# Reshaping a Nanobody Loop on a Ferredoxin Surface

The target is ferredoxin from *Halorhodospira halochloris*, one of a family of small iron-sulfur proteins that carry electrons. The binder is a nanobody. Every structure and every binding outcome below is computed, not measured, and may be mistaken.

Target sequence: MARAKLTFQDINLTVNAPVGSRVVELSDKVGSGIAYGCREGDCGTCLMTVVEGMENLSEPSSVEKKLLKENVAGKNDRVACQAQILGDVTVKPA

Starting nanobody: QVQLQESGGGLVQAGGSLRLSCAGSGRLSDLNVVAWFRQAPGKEREFVSSIEMGDGSTVYRDSVKGRFTIARDNAANAVYLQMNSLKPEDTAVYYCAARDNALKYVYWGQGTQVTVSS

Predicted complex (target, then binder):
Amino acid sequence: MARAKLTFQDINLTVNAPVGSRVVELSDKVGSGIAYGCREGDCGTCLMTVVEGMENLSEPSSVEKKLLKENVAGKNDRVACQAQILGDVTVKPA
Amino acid sequence: QVQLQESGGGLVQAGGSLRLSCAGSGRLSDLNVVAWFRQAPGKEREFVSSIEMGDGSTVYRDSVKGRFTIARDNAANAVYLQMNSLKPEDTAVYYCAARDNALKYVYWGQGTQVTVSS
């Protein structure tokens, strides 16, 4: 099974996880600040900024695109509960 | 509002052991996660280990796995970090941190110095 490194810049921690892992689940396990909104059941509030490796995240679905628009996200932002890692990525809370 | 206080730091030779303790002004078992971070001079603070206060699940950064053990003692109202096989690169100020229902660490101690000499 292919694996990739996900770095949480806010806690300076790199985890090695299977390709396809959702960012929000890894964030919640380690205590990064990214997943705040998803713990409240509102995935539109788990915005993250991709510091490096945007091309290594899954393409946004129509659901994620709507969430990004509704939350006035920047061009480097993704929704952590929607994003899966496909390669090495560095993220921080939005 | 919880205040955290670390203890147990000191000077130790490489290969030695130390146990850090984190005490709280309130009940630590009411928090969601208690964690240890460390910061070496000139470097950014980094996650070391955490324990979920509900089910006891632990996380370790790769560089300390097998050497460090985080544990809780609810009766003593404390969380410990047992550090074995210490290396000079483990030299840092160690911080106890915690989060309740918030997703990020909002409670921080003042830190305890750990120095590992070769």

Residues are numbered sequentially along each chain shown, so the nanobody positions may differ from standard antibody schemes.

In the starting model, the nanobody sits on a strand, a helix and the loops around them. Its framework covers the strand side: Phe37 and Phe47 pack on the target's Ile11, Phe47 also reaches Leu13, and Glu46 and Arg61 meet the target's Asn12. In CDR2, Val59 rests on the target's Lys29. The CDR3 loop covers the rest: Arg99 hydrogen-bonds to the backbone of the target's Asp28, Tyr105 does the same at Val30, and Leu103 lies against Ala35 and Tyr36. Each mutant below is compared with the current lead, the best design so far.

## 1. Lysine 104 to proline

Predicted affinity for the target after swapping lysine 104 to proline, in CDR3: improved. This mutant becomes the current lead. The lysine only grazes the target's Gly31 and Gly33, while the proline packs on Tyr36. A compact, nonpolar ring probably suits that aromatic neighbor better than a flexible charged chain.

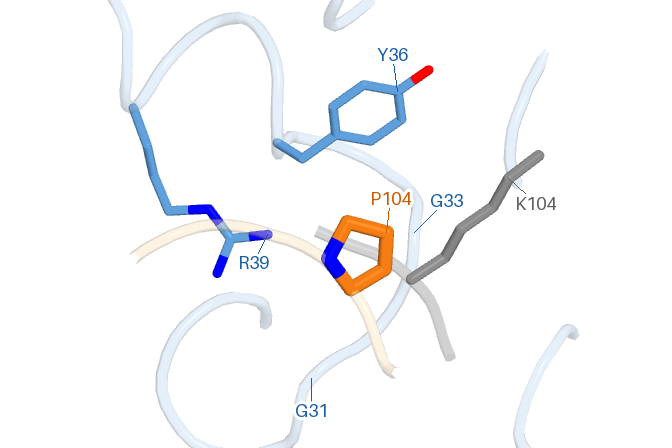
Lysine 104 to proline, with the old side chain gray, the new one orange, and the target's Gly31, Gly33, Tyr36 and Arg39 blue. Dashes in these pictures mark polar contacts in a single prediction; the discussion ignores those that don't recur across predictions.

## 2. Proline 104 to tryptophan

With proline 104 swapped to tryptophan, binding is predicted to deteriorate versus the current lead, which stays in place. The proline's contact with the target's Tyr36 gives way to packing on Gly33. Tryptophan is far larger, and its bulk may be hard to fit here.

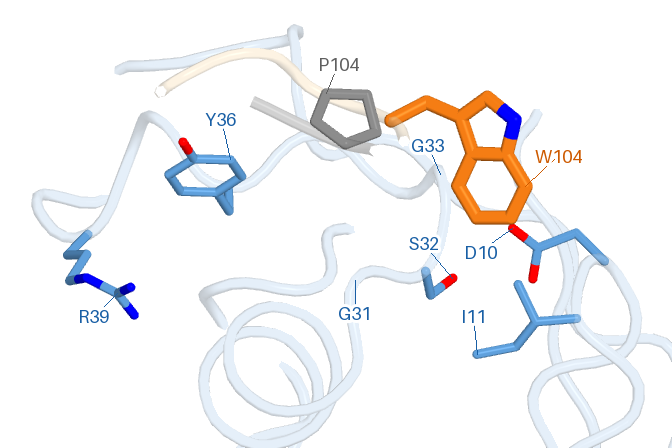
Proline 104 to tryptophan, near the target's Ile11, Gly31, Gly33 and Tyr36.

## 3. Leucine 103 to alanine

Here leucine 103, also in CDR3, is swapped to alanine, and binding is predicted to be enhanced. The mutant is the new current lead. In the previous lead the leucine has no steady contact with the target; the alanine packs on Tyr36. The smaller side chain may let the loop settle closer.

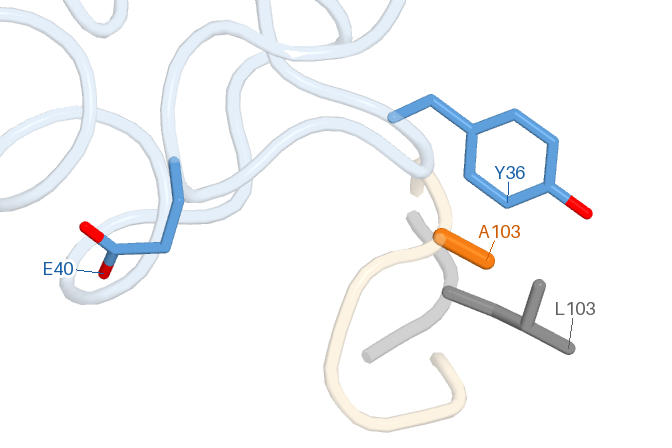
Leucine 103 to alanine, beside the target's Tyr36 and Glu40.

## 4. Four swaps in CDR2 and CDR3

This mutant combines valine 59 to threonine, arginine 99 to proline, asparagine 101 to histidine and tyrosine 105 to phenylalanine. Its interface is likely much worse than that of the current lead, which is kept. Before the change, Arg99 hydrogen-bonds to the backbone of the target's Asp28 and Lys29, and Tyr105 to that of Val30. Proline and phenylalanine lack the side-chain groups for those bonds, a possible reason for the drop, but the model finds no reliable placement and the four effects can't be separated.

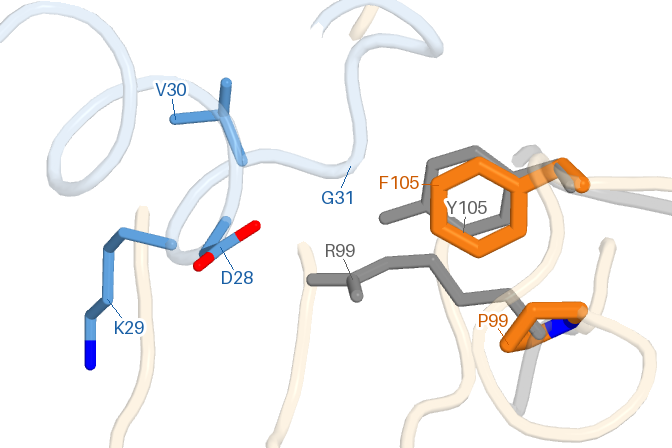
Arginine 99 to proline and tyrosine 105 to phenylalanine, laid onto the earlier design's pose near the target's Asp28, Lys29, Val30 and Gly31.

## 5. Another four swaps in CDR2 and CDR3

Serine 57 to alanine, arginine 99 to asparagine, proline 104 to glycine and tyrosine 105 to tryptophan are tested together. The mutant is predicted to bind far less strongly than the current lead, which carries on. Ser57 has no steady contact to lose, but the other three all touch the target. Asparagine lacks arginine's positive charge, which may matter beside Asp28. With no trustworthy pose, blame can't be assigned to any one swap.

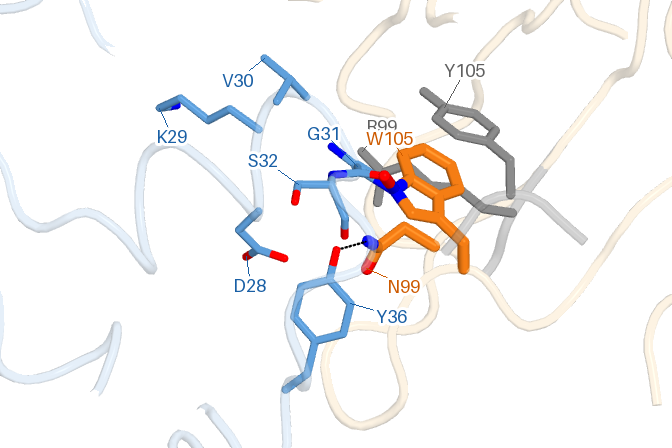
Arginine 99 to asparagine and tyrosine 105 to tryptophan, near the target's Asp28, Val30, Gly31 and Tyr36.

## 6. Arginine 99 to histidine

Modelling suggests that, with arginine 99 swapped to histidine, the nanobody loses a great deal of affinity for the target. The current lead is unchanged. Histidine still packs on the target's Gly31, but the hydrogen bonds to the backbone of Asp28 and Lys29 are gone. New packing by Phe47, Val59 and Pro104 doesn't make up for it. Histidine's shorter, less reliably charged side chain is a likely reason.

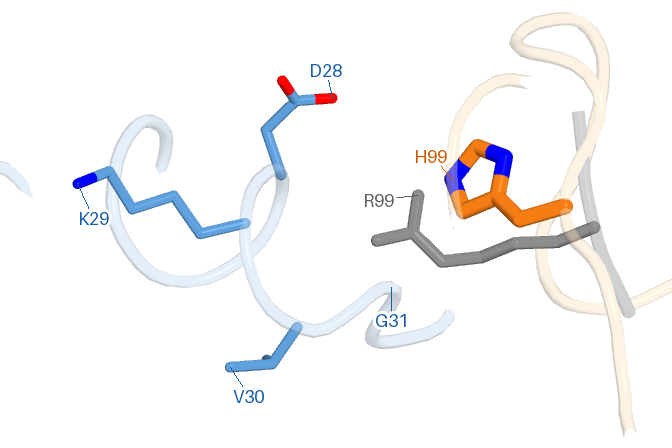
Arginine 99 to histidine, near the target's Asp28, Lys29, Val30 and Gly31.

## 7. Three swaps in CDR1 and CDR3

The edits are leucine 31 to phenylalanine, alanine 103 to leucine and proline 104 to arginine. Predicted affinity for the target after all three: sharply reduced, so the current lead remains. Ala103 and Pro104 both pack on the target's Tyr36 beforehand, and both become larger. That added bulk may disturb the contact, though the model gives no dependable pose to confirm it.

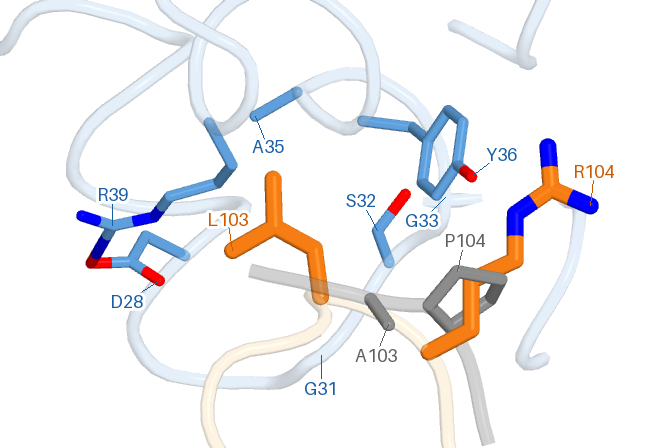
Alanine 103 to leucine and proline 104 to arginine, near the target's Gly31, Gly33, Tyr36 and Arg39.

## 8. Three more swaps in CDR1 and CDR3

With aspartate 30 to serine, valine 33 to tyrosine and alanine 102 to arginine, binding is predicted to improve over the current lead, and this mutant replaces it. Residue 30 has no steady contact either way. Tyr33 now brushes the target's Asp28 and Lys29, and the backbone of Arg102 hydrogen-bonds to Asp28. Arg102 also sits near the target's Arg39, a like charge that should be unfavorable. A positive residue near Asp28 may help, but the trio's shares are unknown.

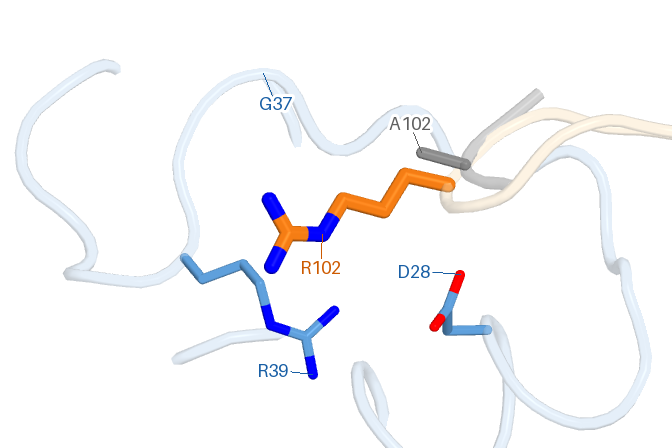
Alanine 102 to arginine, near the target's Asp28, Gly37 and Arg39.

## 9. Three swaps at positions 33, 103 and 104

Here tyrosine 33 goes to leucine, alanine 103 to tyrosine and proline 104 to isoleucine. Binding is predicted to be strongly diminished, and the current lead holds. Yet all three new side chains pack on the target, and Glu52 gains a salt bridge with Lys29. Arg99 loses its hydrogen bond to Lys29, and Arg102 its backbone bond to Asp28. The contacts don't clearly explain so large a fall.

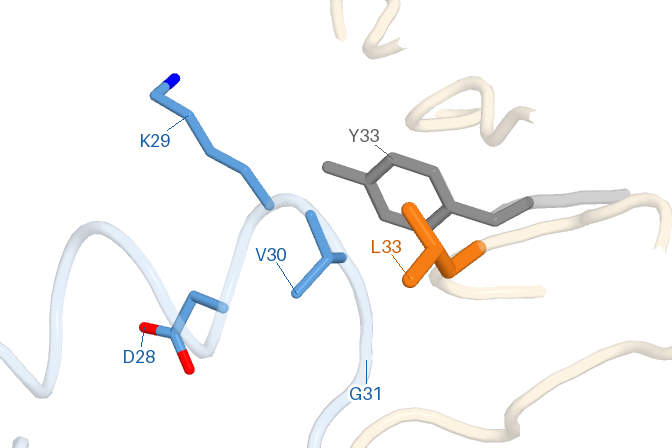
Tyrosine 33 to leucine, near the target's Asp28, Lys29, Val30 and Gly31.

## 10. Valine 59, alanine 103 and tyrosine 105

The swaps are valine 59 to glutamate, alanine 103 to isoleucine and tyrosine 105 to phenylalanine. The resulting interface is likely much worse than that of the current lead, which stays. Val59 packs on the target's Lys29 beforehand, and Tyr105 on Gly31. Glutamate's negative charge might have been expected to suit Lys29, so the result isn't readily explained, and the model offers no confident placement.

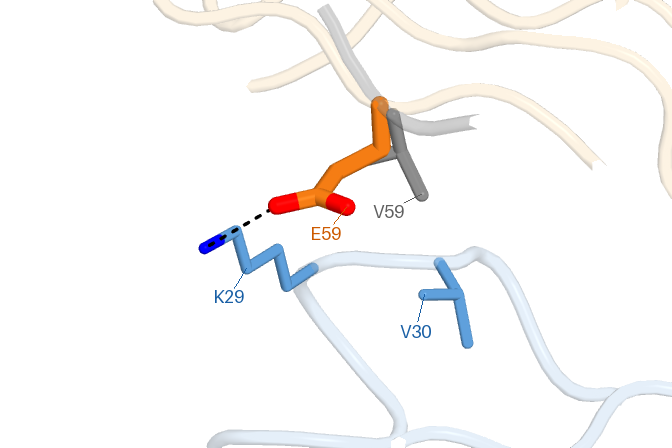
Valine 59 to glutamate, near the target's Lys29 and Val30.

## 11. Arginine 99 to aspartate

This mutant, with the single swap arginine 99 to aspartate, is predicted to bind far less strongly than the current lead, which is retained. In that lead, Arg99 forms a salt bridge with the target's Asp28 as well as its backbone hydrogen bonds. Aspartate puts a negative charge where the target is already negative, so repulsion is a likely cause. No clear pose emerges.

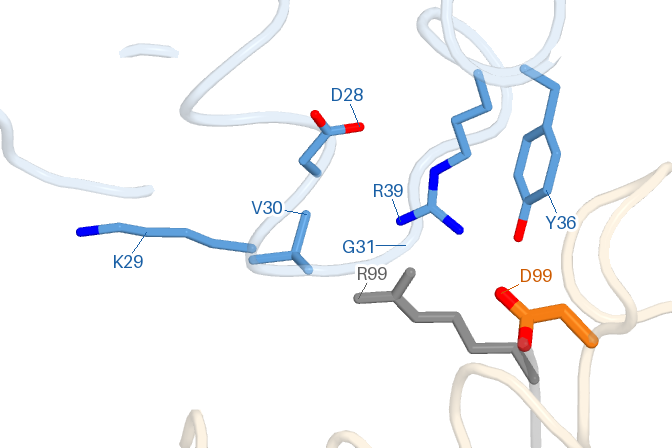
Arginine 99 to aspartate, near the target's Asp28, Lys29, Gly31 and Arg39.

## 12. Tyrosine 33 to valine

Modelling suggests that swapping tyrosine 33 to valine costs the nanobody affinity for the target. The current lead stays. Tyr33's light touch on the target's Asp28 and Lys29 disappears, as does Arg102's backbone hydrogen bond to Asp28. Valine is probably too short to reach this patch.

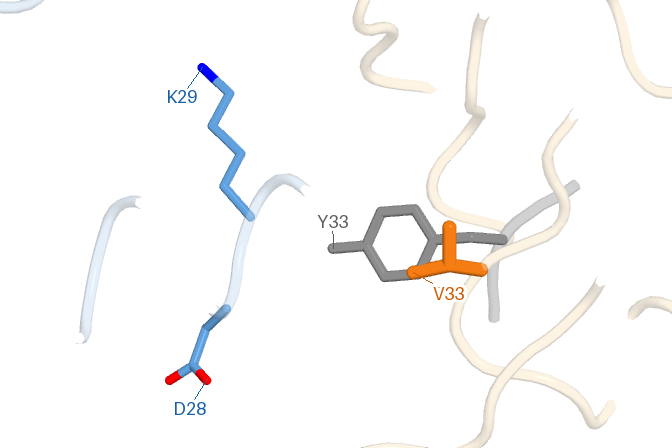
Tyrosine 33 to valine, near the target's Asp28 and Lys29.

## 13. Four swaps across all three CDRs

Tyrosine 33 to phenylalanine, valine 59 to isoleucine, asparagine 101 to tryptophan and tyrosine 105 to phenylalanine go in together. Predicted affinity for the target afterward: greatly reduced, leaving the current lead in place. Both tyrosines lose their polar hydroxyl, and Asn101, which skims the target's Asp28, becomes much bulkier. Any of these could contribute; without a settled pose, the contacts can't say which.

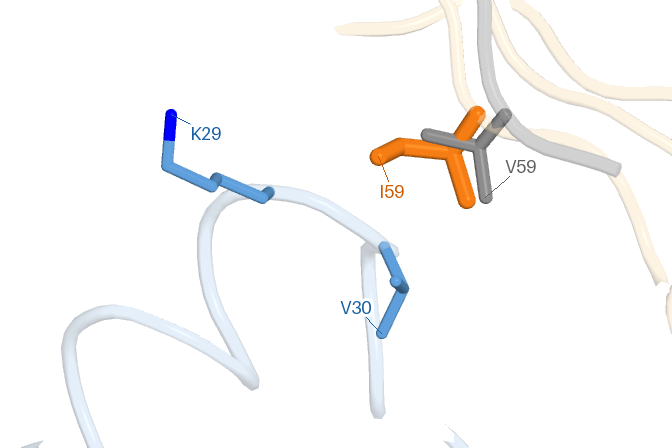
Valine 59 to isoleucine, near the target's Lys29 and Val30.

## 14. Arginine 102 to alanine

After arginine 102 is swapped to alanine, binding is predicted to deteriorate versus the current lead, which is kept. The backbone hydrogen bond to the target's Asp28 is lost, leaving only faint contact with Asp28, Tyr36 and Arg39. Removing a positive charge near Asp28 may outweigh any relief from the like-charged Arg39.

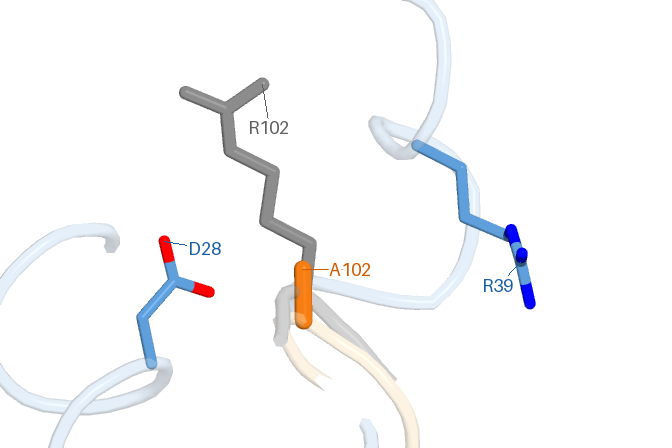
Arginine 102 to alanine, near the target's Asp28 and Arg39.

## 15. Arginine 102 to isoleucine

The same arginine 102 is now swapped to isoleucine, and binding to the target is predicted to be diminished. The current lead remains. Isoleucine packs on the target's Tyr36, and Asn101 gains a backbone hydrogen bond to Arg39, but Arg102's bond to Asp28 is gone. As with alanine, the missing positive charge is a plausible reason.

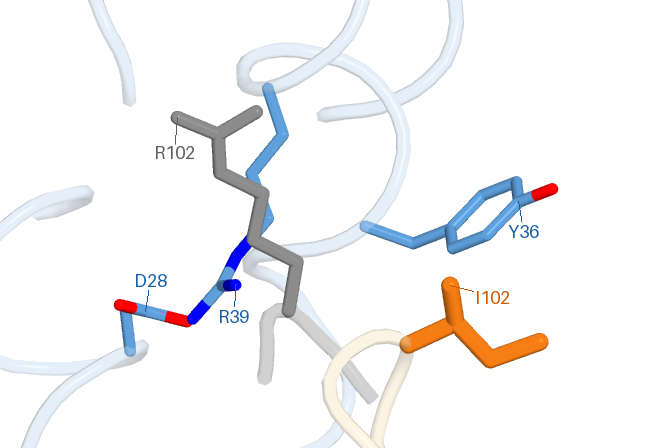
Arginine 102 to isoleucine, near the target's Asp28, Tyr36 and Arg39.

## 16. Arginine 99 to asparagine

With arginine 99 swapped to asparagine alone, the interface is likely much worse than that of the current lead, which stands. The salt bridge with the target's Asp28 and the side-chain hydrogen bonds vanish, leaving a faint touch on Gly31 and Tyr36. Tyr33 gains a hydrogen bond to the backbone of Asp28, evidently not enough. Asparagine is uncharged, so it can't replace the salt bridge.

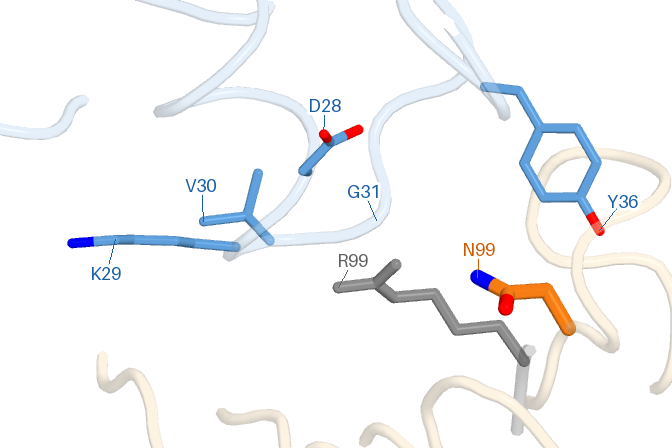
Arginine 99 to asparagine, near the target's Asp28, Lys29, Gly31 and Tyr36.

## 17. Four swaps in CDR1 and CDR3

This mutant carries tyrosine 33 to lysine, arginine 99 to proline, alanine 103 to valine and proline 104 to serine. It is predicted to bind more strongly than the current lead and takes its place. Lys33 hydrogen-bonds to the backbone of the target's Asp28, Pro99 packs on Tyr36, and Ser104 hydrogen-bonds to the backbone of Gly31. Lys33 may take over the positive charge that Arg99 supplied near Asp28, though the swaps aren't tested separately.

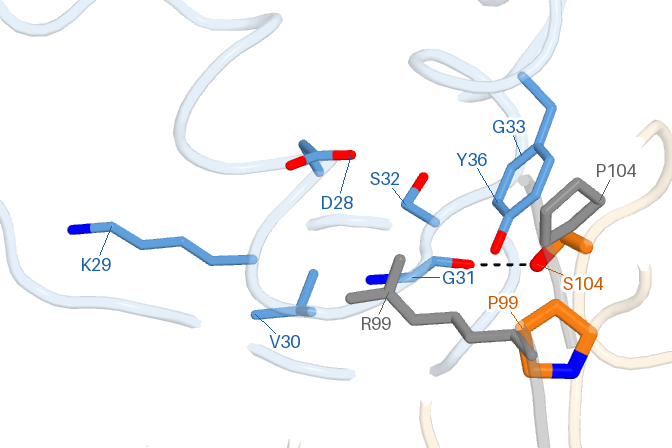
Arginine 99 to proline and proline 104 to serine, near the target's Asp28, Gly31, Gly33 and Tyr36.

## The final design

The mutant from trial 17 is the overall best, predicted to be far better than the starting nanobody, with a confidently modelled interface.

Final nanobody: QVQLQESGGGLVQAGGSLRLSCAGSGRLSSLNKVAWFRQAPGKEREFVSSIEMGDGSTVYRDSVKGRFTIARDNAANAVYLQMNSLKPEDTAVYYCAAPDNRVSYVYWGQGTQVTVSS

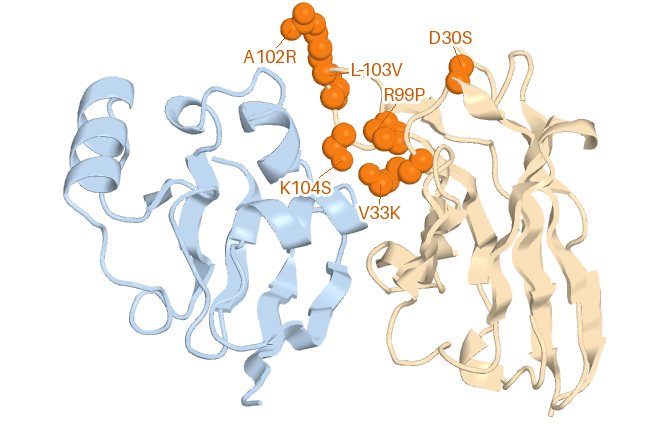
The whole final complex, with the target pale blue, the nanobody pale orange, and side chains that differ from the start shown as orange spheres.

## What this target wants from a binder

The predictions favor a positive side chain near the target's Asp28. Arginine 99 fills that role until the last mutant, and histidine, aspartate and asparagine each fail badly in its place. Proline 99 appears in one failed group and in the final design, where Lys33 is present, so it may depend on its partners. At position 33, valine is worse than tyrosine, and lysine belongs to the best combination.

Arginine is also favored at 102, since alanine and isoleucine both weaken predicted binding. In the final model it forms a salt bridge with the target's Glu40.

Around the target's Tyr36 and Gly31, compact side chains look best. Alanine beats leucine at 103, and valine works there in the final group. At 104, proline beats lysine, tryptophan hurts, and serine succeeds in combination. Larger residues at 103 also appear in failed groups, but those don't isolate the cause.

Val59 and Tyr105 are best kept, with some doubt: every replacement fails, but always alongside other swaps. In the final model, Val59 packs on Lys29, while Tyr105 packs on Ile11 and Gly31 and hydrogen-bonds to the backbone of Val30. Phe37, Glu46, Phe47 and Arg61 hold the strand side around Ile11, Asn12 and Leu13. They are never varied, so keeping them is the cautious choice, not a tested one.

The main things to avoid are negative charge at 99, loss of the positive charge at 102, and tryptophan's bulk at 104.